Nanobody variants against the [NiFe]-hydrogenase assembly chaperone HybE

The target is HybE from Betaproteobacteria, and the binder is a nanobody (VHH). All structures are predicted, and each effect comes from comparing modelled interfaces rather than from measurement.

Target sequence: MNQRLRVPAFRPPLPPPAAAIADDPSQRLEAMYRRIWAAGMCDLPFVNPALAVEALGFRRWQGDWVGALITPWFLNLFILPGGGTLWSELPSGERCKVAFPVGTLEFIADHDAAADAEREIPAYRYCPLFAPVGQFATQDAARGAALAALEVLLAPPPAGESSAGAEAVPALPATPGEGATPLAGGAIGAASVAEAAGERGGPEPRPDSSRRAFFRRVAGR

Starting nanobody: EVQLVESGGGLVQPGGSLRLSCAASGFTFSLYPMGWFRQAPGQEREFVAAITDDGSSTDYSDSAEGRFTISRDNAKNTVYLQMNSLKPEDTGVYFCARLNLFSFNRDNYVWGQGTQVTVSS

Structure prediction before any mutation:
Amino acid sequence: MNQRLRVPAFRPPLPPPAAAIADDPSQRLEAMYRRIWAAGMCDLPFVNPALAVEALGFRRWQGDWVGALITPWFLNLFILPGGGTLWSELPSGERCKVAFPVGTLEFIADHDAAADAEREIPAYRYCPLFAPVGQFATQDAARGAALAALEVLLAPPPAGESSAGAEAVPALPATPGEGATPLAGGAIGAASVAEAAGERGGPEPRPDSSRRAFFRRVAGR
Amino acid sequence: EVQLVESGGGLVQPGGSLRLSCAASGFTFSLYPMGWFRQAPGQEREFVAAITDDGSSTDYSDSAEGRFTISRDNAKNTVYLQMNSLKPEDTGVYFCARLNLFSFNRDNYVWGQGTQVTVSS
Repeated sequence: MNQRLRVPAFRPPLPPPAAAIADDPSQRLEAMYRRIWAAGMCDLPFVNPALAVEALGFRRWQGDWVGALITPWFLNLFILPGGGTLWSELPSGERCKVAFPVGTLEFIADHDAAADAEREIPAYRYCPLFAPVGQFATQDAARGAALAALEVLLAPPPAGESSAGAEAVPALPATPGEGATPLAGGAIGAASVAEAAGERGGPEPRPDSSRRAFFRRVAGR
Repeated sequence: EVQLVESGGGLVQPGGSLRLSCAASGFTFSLYPMGWFRQAPGQEREFVAAITDDGSSTDYSDSAEGRFTISRDNAKNTVYLQMNSLKPEDTGVYFCARLNLFSFNRDNYVWGQGTQVTVSS
């Protein structure tokens, strides 16, 4: 008889409060993910060796940091603590909704207890855009997608146009069918990457289609 | 409640075969990539195989390539690992996982309890 078949509900403890990052966090985030890559992420499924770790487009937004990260296994948006109002303390895996000019996006809390607090970034929020990342034949294609997504996300709404038609874009969750909001239109980042790369993957994208469709919809003007 | 329950482990001689199963419940199975990991005593949990949500792509560790086959049956909410040509170094606890390809942090995966595989002459 196996008495351990029943798994009790687990709630991870809240991490220590995150220190605000005063300066451009790009090099710290890159250092962290390069360490993570070297330490064994080559054992992850669906790695794209054409890509390298690169932080892009980080800027202050409501006092915190918003930017993108390319890795060999994902392309995500990130929110990092800067002392502003977007950041709140959340346990790993917890979701939060963040308002941007084009609509509300869902971010997921994550932490790396092994991260060096001064040289790396122990606490962050991420919003999934692409995984797997095999559709990006080059680093430049991934850069184009990342920068286009940030441009669309942070651009002020056009004069006289309402963002009332934009719905909350859920992060690609551990459960994509739950809480996902269907989107119409195209993400500028995804369209730009496809055109720049000269490729379109096969039946793509399935679970991340709502976020890519969100960016396509706002860009399809 | 999300649950993953592995079965099919056991004792087998070198060169033998086993088929592991992982029954999933509490979530929409067909929307998630799934994987198998293993852990030998005193070692870190290591990647063995992964399969996309619709089964269209698979990936294997170097040690599993050519000997192991991951598959899934979305109608039965089950992922499988067919292990052939087993070696003593394949001994360990095999874990089923619901993957999160957007993260490095395996604490964000959903893990089963594991099933023991022992390859011994």

Numbering is sequential along each chain, with no antibody scheme. The starting design, the initial template, gathers framework F47, CDR2 residues A50, T52 and D59, and CDR3 residue L101 around P45 and F46 in a target loop. Elsewhere in CDR3, N100 hydrogen bonds to target Y126, F102 lies against target P128, F130 and A131, and F104 meets target Y33, I36, M41 and D112. In CDR1, Y32 rests on target T175.

F102I, in CDR3, reduces predicted binding. Besides packing its ring against the target, F102 makes a backbone hydrogen bond to target strand residue N76. Isoleucine stays hydrophobic but branches next to the backbone, which might disturb that bond. The variant cannot be placed reliably on the target, so this remains a guess, and the template stays.

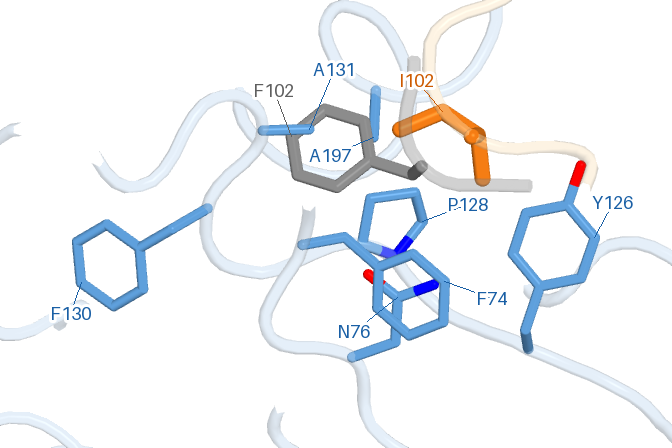
F102I near target N76, P128, F130 and A131, with the old side chain gray, the new one orange and target residues blue. These views use one predicted model apiece and draw its polar contacts as dashes; only those that persist from model to model count as bonds in the text.

D59I/L99M comes out behind in the prediction. In CDR2, D59 lies against target P45 and F46 and hydrogen bonds to the F46 backbone, while L99 in CDR3 only grazes target P45. An isoleucine side chain cannot hydrogen bond, a plausible cost, but the variant's position is uncertain and the effects of the mutations cannot be separated.

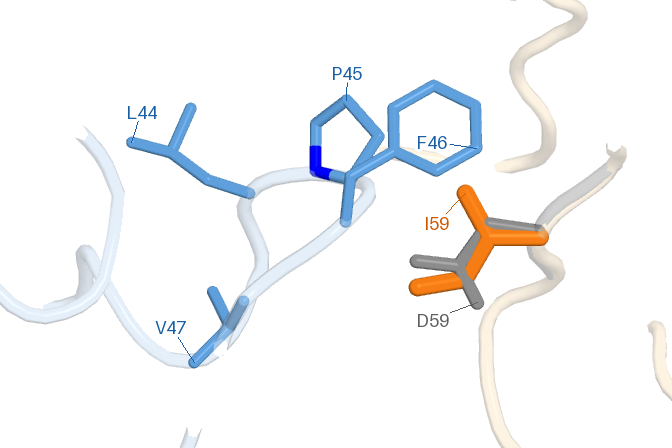
D59I overlaid on the template's pose, beside target L44, P45, F46 and V47.

With A50W in CDR2, the modelled interface deteriorates. The alanine methyl sits directly against target P45 and F46, so there may be no room for an indole ring without pushing that loop away. No dependable arrangement of the complex emerges to check this, and the template keeps alanine.

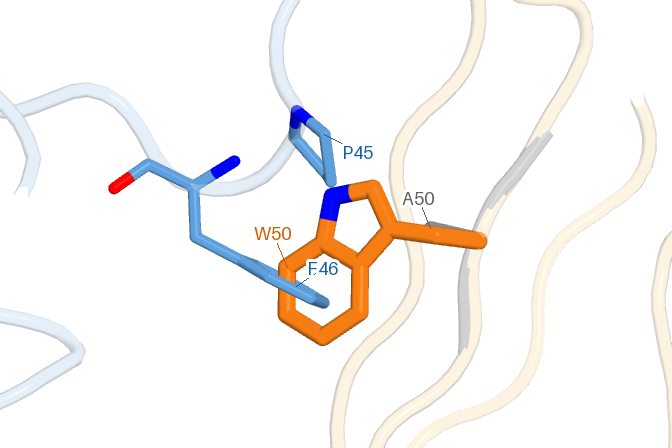
A50W laid onto the template's pose, next to target P45 and F46.

The CDR3 pair L99F/F104G underperforms in silico. It puts a larger, aromatic residue where L99 just reaches target P45, and removes the ring that F104 lays against target Y33, I36, M41 and D112. Crowding, lost packing or a more flexible loop could each contribute, but with no trustworthy placement and neither mutation tested alone, the cause stays open.

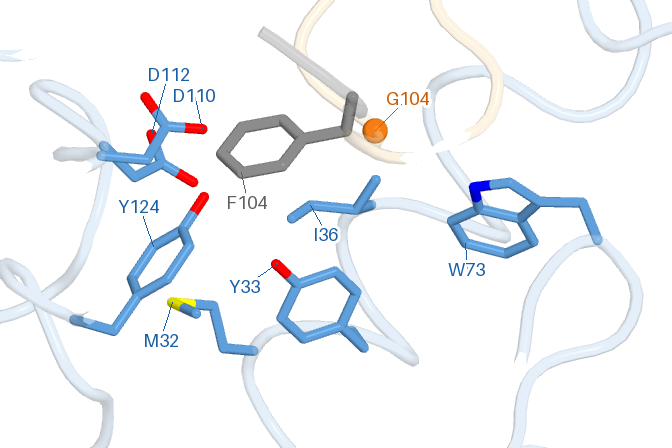
F104G among target Y33, I36, W73 and D112.

N100Q is predicted to diminish binding. The template's N100, in CDR3, hydrogen bonds to Y126 on a target strand. Glutamine offers the same amide one methylene farther out, which suggests that reach matters here as well as polarity. The model is too unsure of the complex to show where the longer side chain goes.

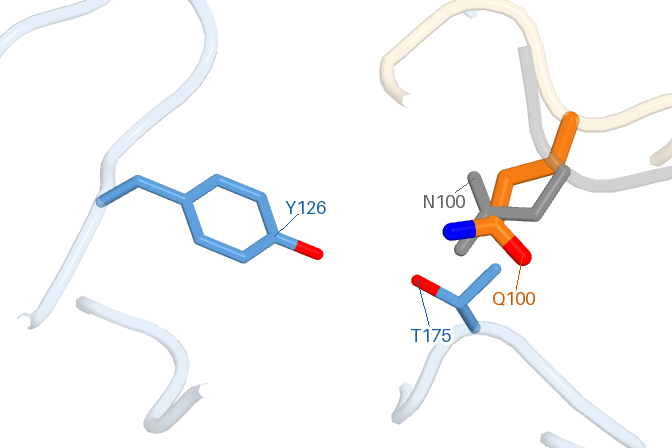
N100Q with target Y126 and T175.

Predicted binding is reduced by Y109F in CDR3. Y109 only brushes target L44, and phenylalanine keeps the ring while dropping the hydroxyl. So marginal a contact does not explain the result, and the variant offers no reliable structure to inspect.

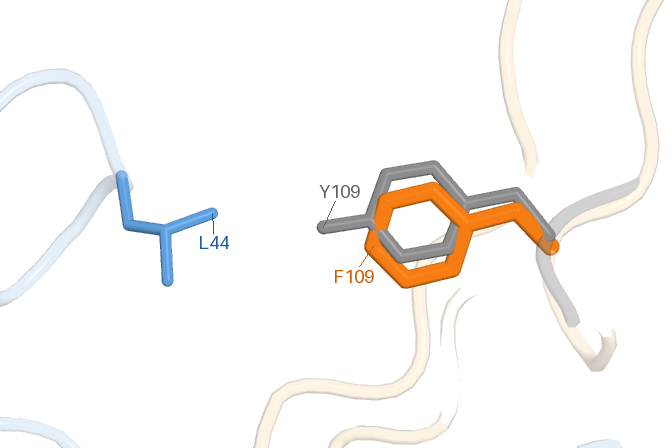
Y109F superimposed on the template's pose, near target L44.

A50W/D53F, both in CDR2, falls behind the template in the prediction. Tryptophan again replaces the methyl against target P45 and F46, while phenylalanine replaces an aspartate with no consistent target partner. The complex is poorly defined. Since A50W also loses alone, it may be enough to account for this result, and D53F does not rescue it.

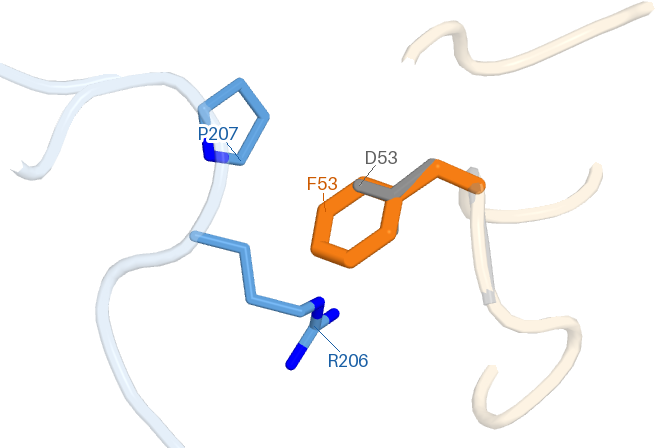
D53F laid onto the template's pose, with target R206 and P207.

The modelled interface deteriorates with the adjacent CDR3 mutations L101V/F102W. Valine shortens the side chain that reaches target F46, and tryptophan enlarges the one against target P128, F130 and A131. Too little reach at one position or too much bulk at the next would each fit, although the new contacts cannot be read with confidence.

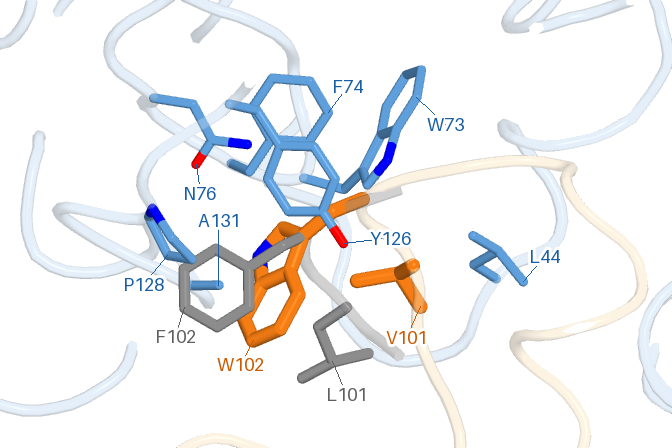
L101V/F102W amid target L44, W73, N76, P128 and A131.

L101N/F104H, also in CDR3, reduces predicted binding. Both mutations make hydrophobic side chains more polar: L101 meets target F46, and F104 meets the largely nonpolar patch around target I36 and M41. Burying an amide against a phenyl ring costs hydration with little in return, so L101N is a reasonable suspect, but it is not isolated and the variant has no settled placement.

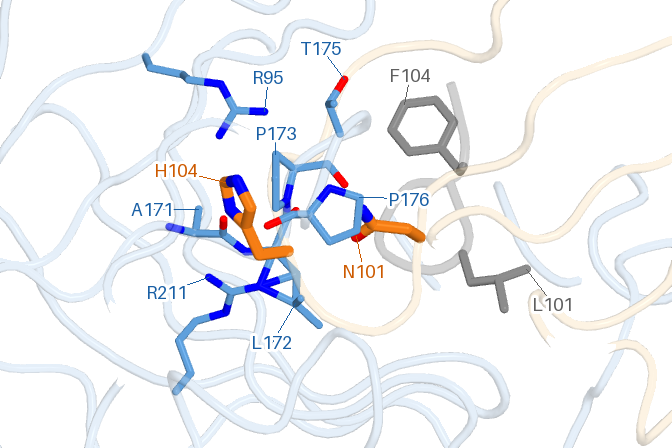
L101N/F104H overlaid on the template's pose, with target R95, P173, T175 and R211.

D54L/N100I underperforms the template in silico. D54 in CDR2 has no lasting contact with the target, whereas N100 hydrogen bonds to target Y126, which an isoleucine side chain cannot do. The docking is again uncertain, but together with N100Q the result suggests a preference for asparagine at binder position 100. The starting design is still the template.

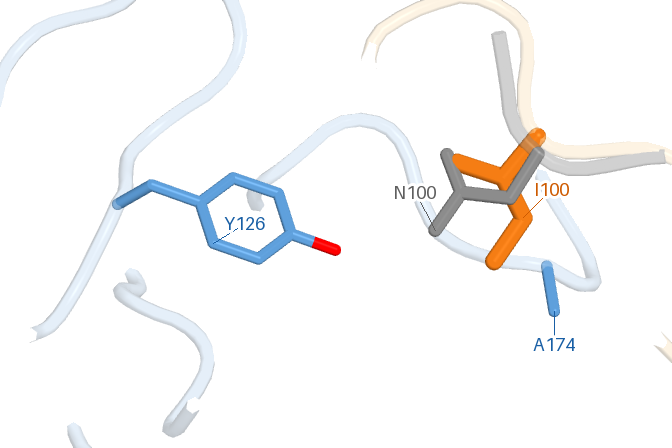
N100I superimposed on the template's pose, beside target Y126 and A174.

With F102A in CDR3, predicted binding is greatly improved. Alanine keeps the backbone hydrogen bond to target N76 and the packing against target P128, giving up F130 and A131. The nanobody shifts, and its CDR1 residues L31 and Y32 settle against target P173. The useful part of position 102 seems to be its backbone, and a methyl may let it approach the target strands more comfortably than phenylalanine or isoleucine does. This variant becomes the template.

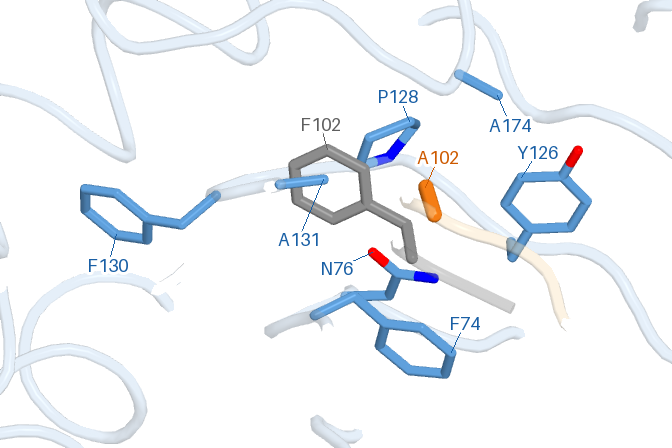
F102A with target N76, Y126, P128, F130 and A131.

S57D/L101E comes out far behind the new template in the prediction. S57 in CDR2 only skims target F46, but L101 now nestles among target F46, A131 and P132. Both mutations bring negative charge toward nonpolar surface, and the model no longer finds a convincing complex. Burying glutamate in place of leucine is probably the greater cost, though the aspartate may contribute.

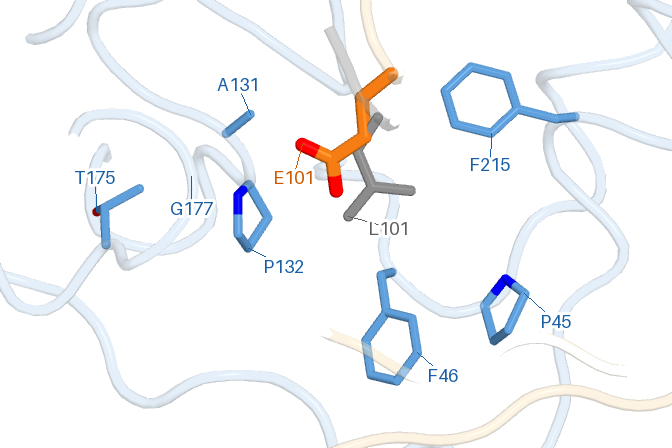
L101E near target P45, F46, A131 and P132.

Y32V/D107P is predicted to diminish binding sharply. In CDR1, Y32 rests against target P173, while valine finds no steady partner. Position 107 in CDR3 makes no regular contact as either aspartate or proline. The nanobody moves, separating its L31 from target P173 and its F104 from target Y33. The lost aromatic packing could be responsible, or proline could be bending CDR3 into a less suitable shape.

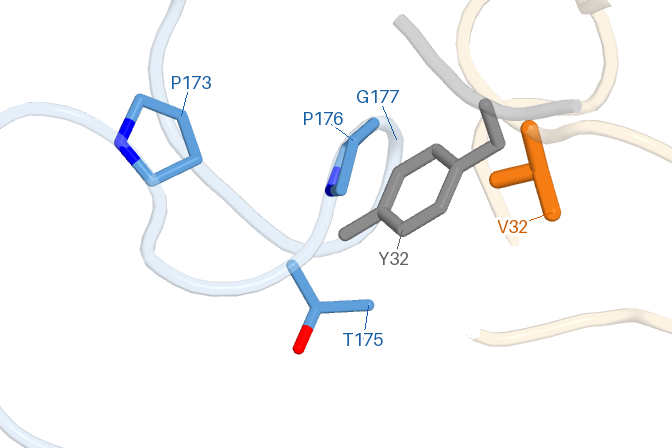
Y32V beside target P173, T175, P176 and G177.

L31T/F104G, in CDR1 and CDR3, outperforms the template in silico. The pose shifts, and neither T31 nor Y32 holds target P173. Glycine gives up the packing of F104 against target Y33, I36, M41 and D112, and only grazes target I36 and W73. These lost contacts do not explain the gain, though glycine may let CDR3 seat itself better. F104G earlier lost alongside L99F, with F102 still present, so context appears to matter and neither mutation takes sole credit. Both are carried into the template.

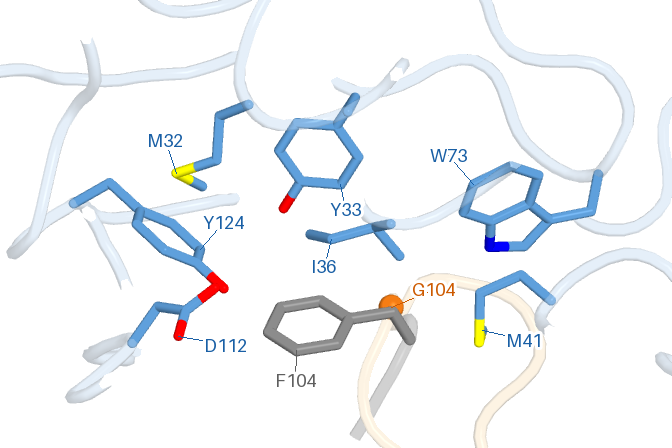
F104G with target Y33, I36, M41, W73 and D112.

With G104A/R106S in CDR3, the modelled interface deteriorates badly. The added methyl meets I36 on a target helix, and S106 lightly touches target L44 where arginine had no stable contact. As the nanobody repositions, its D59 gains packing against target P45, but its N108 loses the hydrogen bond to target D110 present in the template. Either mutation may reshape CDR3, and the extra nonpolar contact apparently does not compensate.

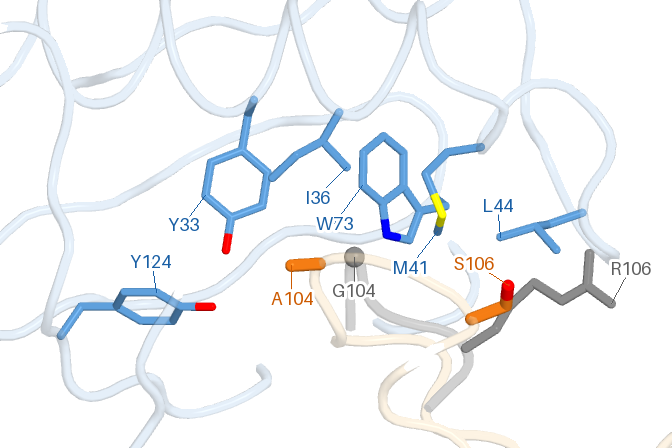
G104A/R106S among target I36, M41, L44 and W73.

S103Y/G104Y strongly reduces predicted binding. In CDR3, Y103 keeps serine's backbone hydrogen bond to target W73, adds a hydrogen bond to target D110, and lies against D110 and Y126. Y104 covers target I36, M41 and W73. However, the pose changes, breaking the hydrogen bonds from binder N100 to target Y126 and from binder N108 to target D110. The tyrosines seem to win their contacts by displacing more valuable ones.

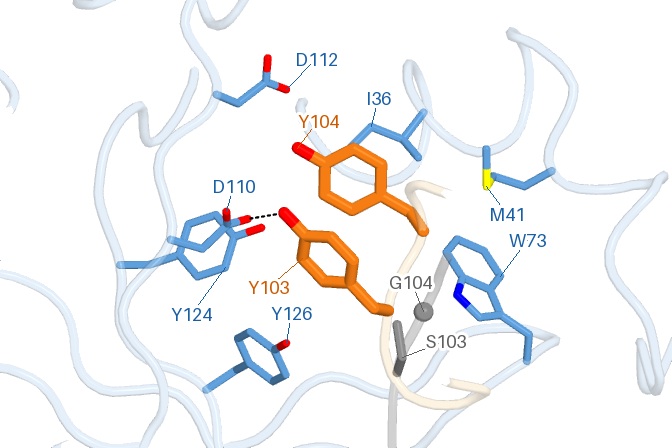
S103Y/G104Y against target I36, M41, W73, D110 and Y126.

The CDR3 pair L101Y/Y109E underperforms by a wide margin in silico. Y101 retains leucine's contacts with target F46, A131 and P132, extends to target L44 and P45, and hydrogen bonds to the P45 backbone. Position 109 stays peripheral, brushing target L44 instead of P45. In the shifted complex, binder D59 and S103 gain packing against target P45 and Y126 respectively, but binder D59, N100 and N108 lose their hydrogen bonds to target F46, Y126 and D110. The larger ring may lever the nanobody out of register, though an effect of the glutamate cannot be excluded.

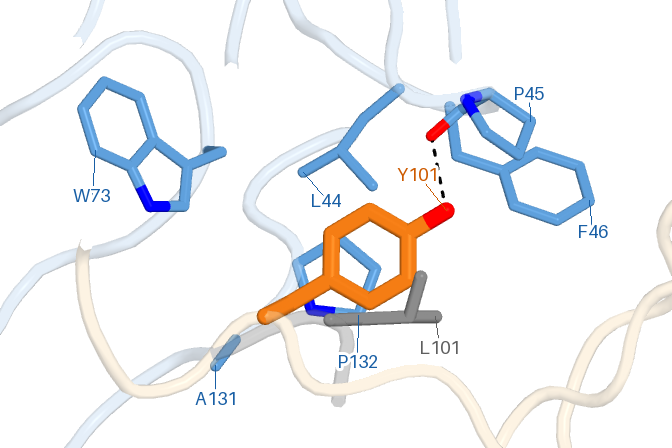
L101Y with target L44, P45, F46, A131 and P132.

The best design overall is L31T/F102A/F104G, with a confidently modelled interface and predicted binding far better than the start's.

Final nanobody: EVQLVESGGGLVQPGGSLRLSCAASGFTFSTYPMGWFRQAPGQEREFVAAITDDGSSTDYSDSAEGRFTISRDNAKNTVYLQMNSLKPEDTGVYFCARLNLASGNRDNYVWGQGTQVTVSS

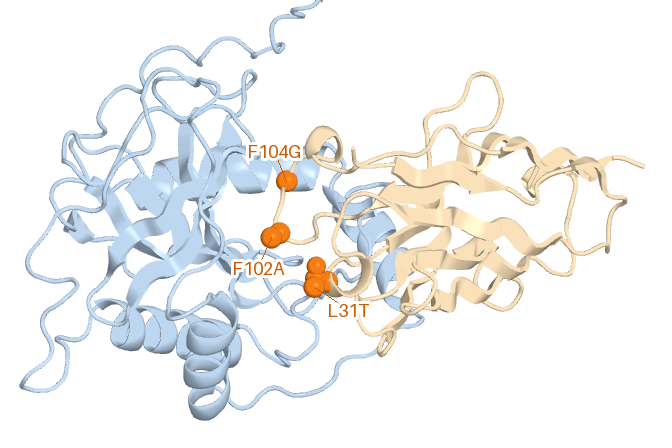
The whole final complex, with the target pale blue, the binder pale orange and the L31T/F102A/F104G changes as orange spheres.

The predictions favor a binder that cups the target's P45 and F46 loop with F47, a small A50, T52 and a hydrophobic L101, which also reaches target A131 and P132. Around this core they favor short, well-placed polar side chains. Binder D59 hydrogen bonds to the target F46 backbone and forms a salt bridge with target R211, while binder N100 and N108 hydrogen bond to target Y126 and D110. They also favor a slim stretch of CDR3, with A102 and S103 presenting their backbones to target N76 and W73, followed by G104. The evidence is clearest for alanine at 102, since glycine at 104 gains only in company with T31.

The changes to avoid, on these predictions, are bulk at binder positions 50 and 102 and replacement of N100. Paired mutations argue less directly against charged or polar residues at 101, a hydrophobic residue at 59 and large rings at 103 and 104. Added packing does not pay in these models when it comes at the expense of the hydrogen bonds to the target's strands.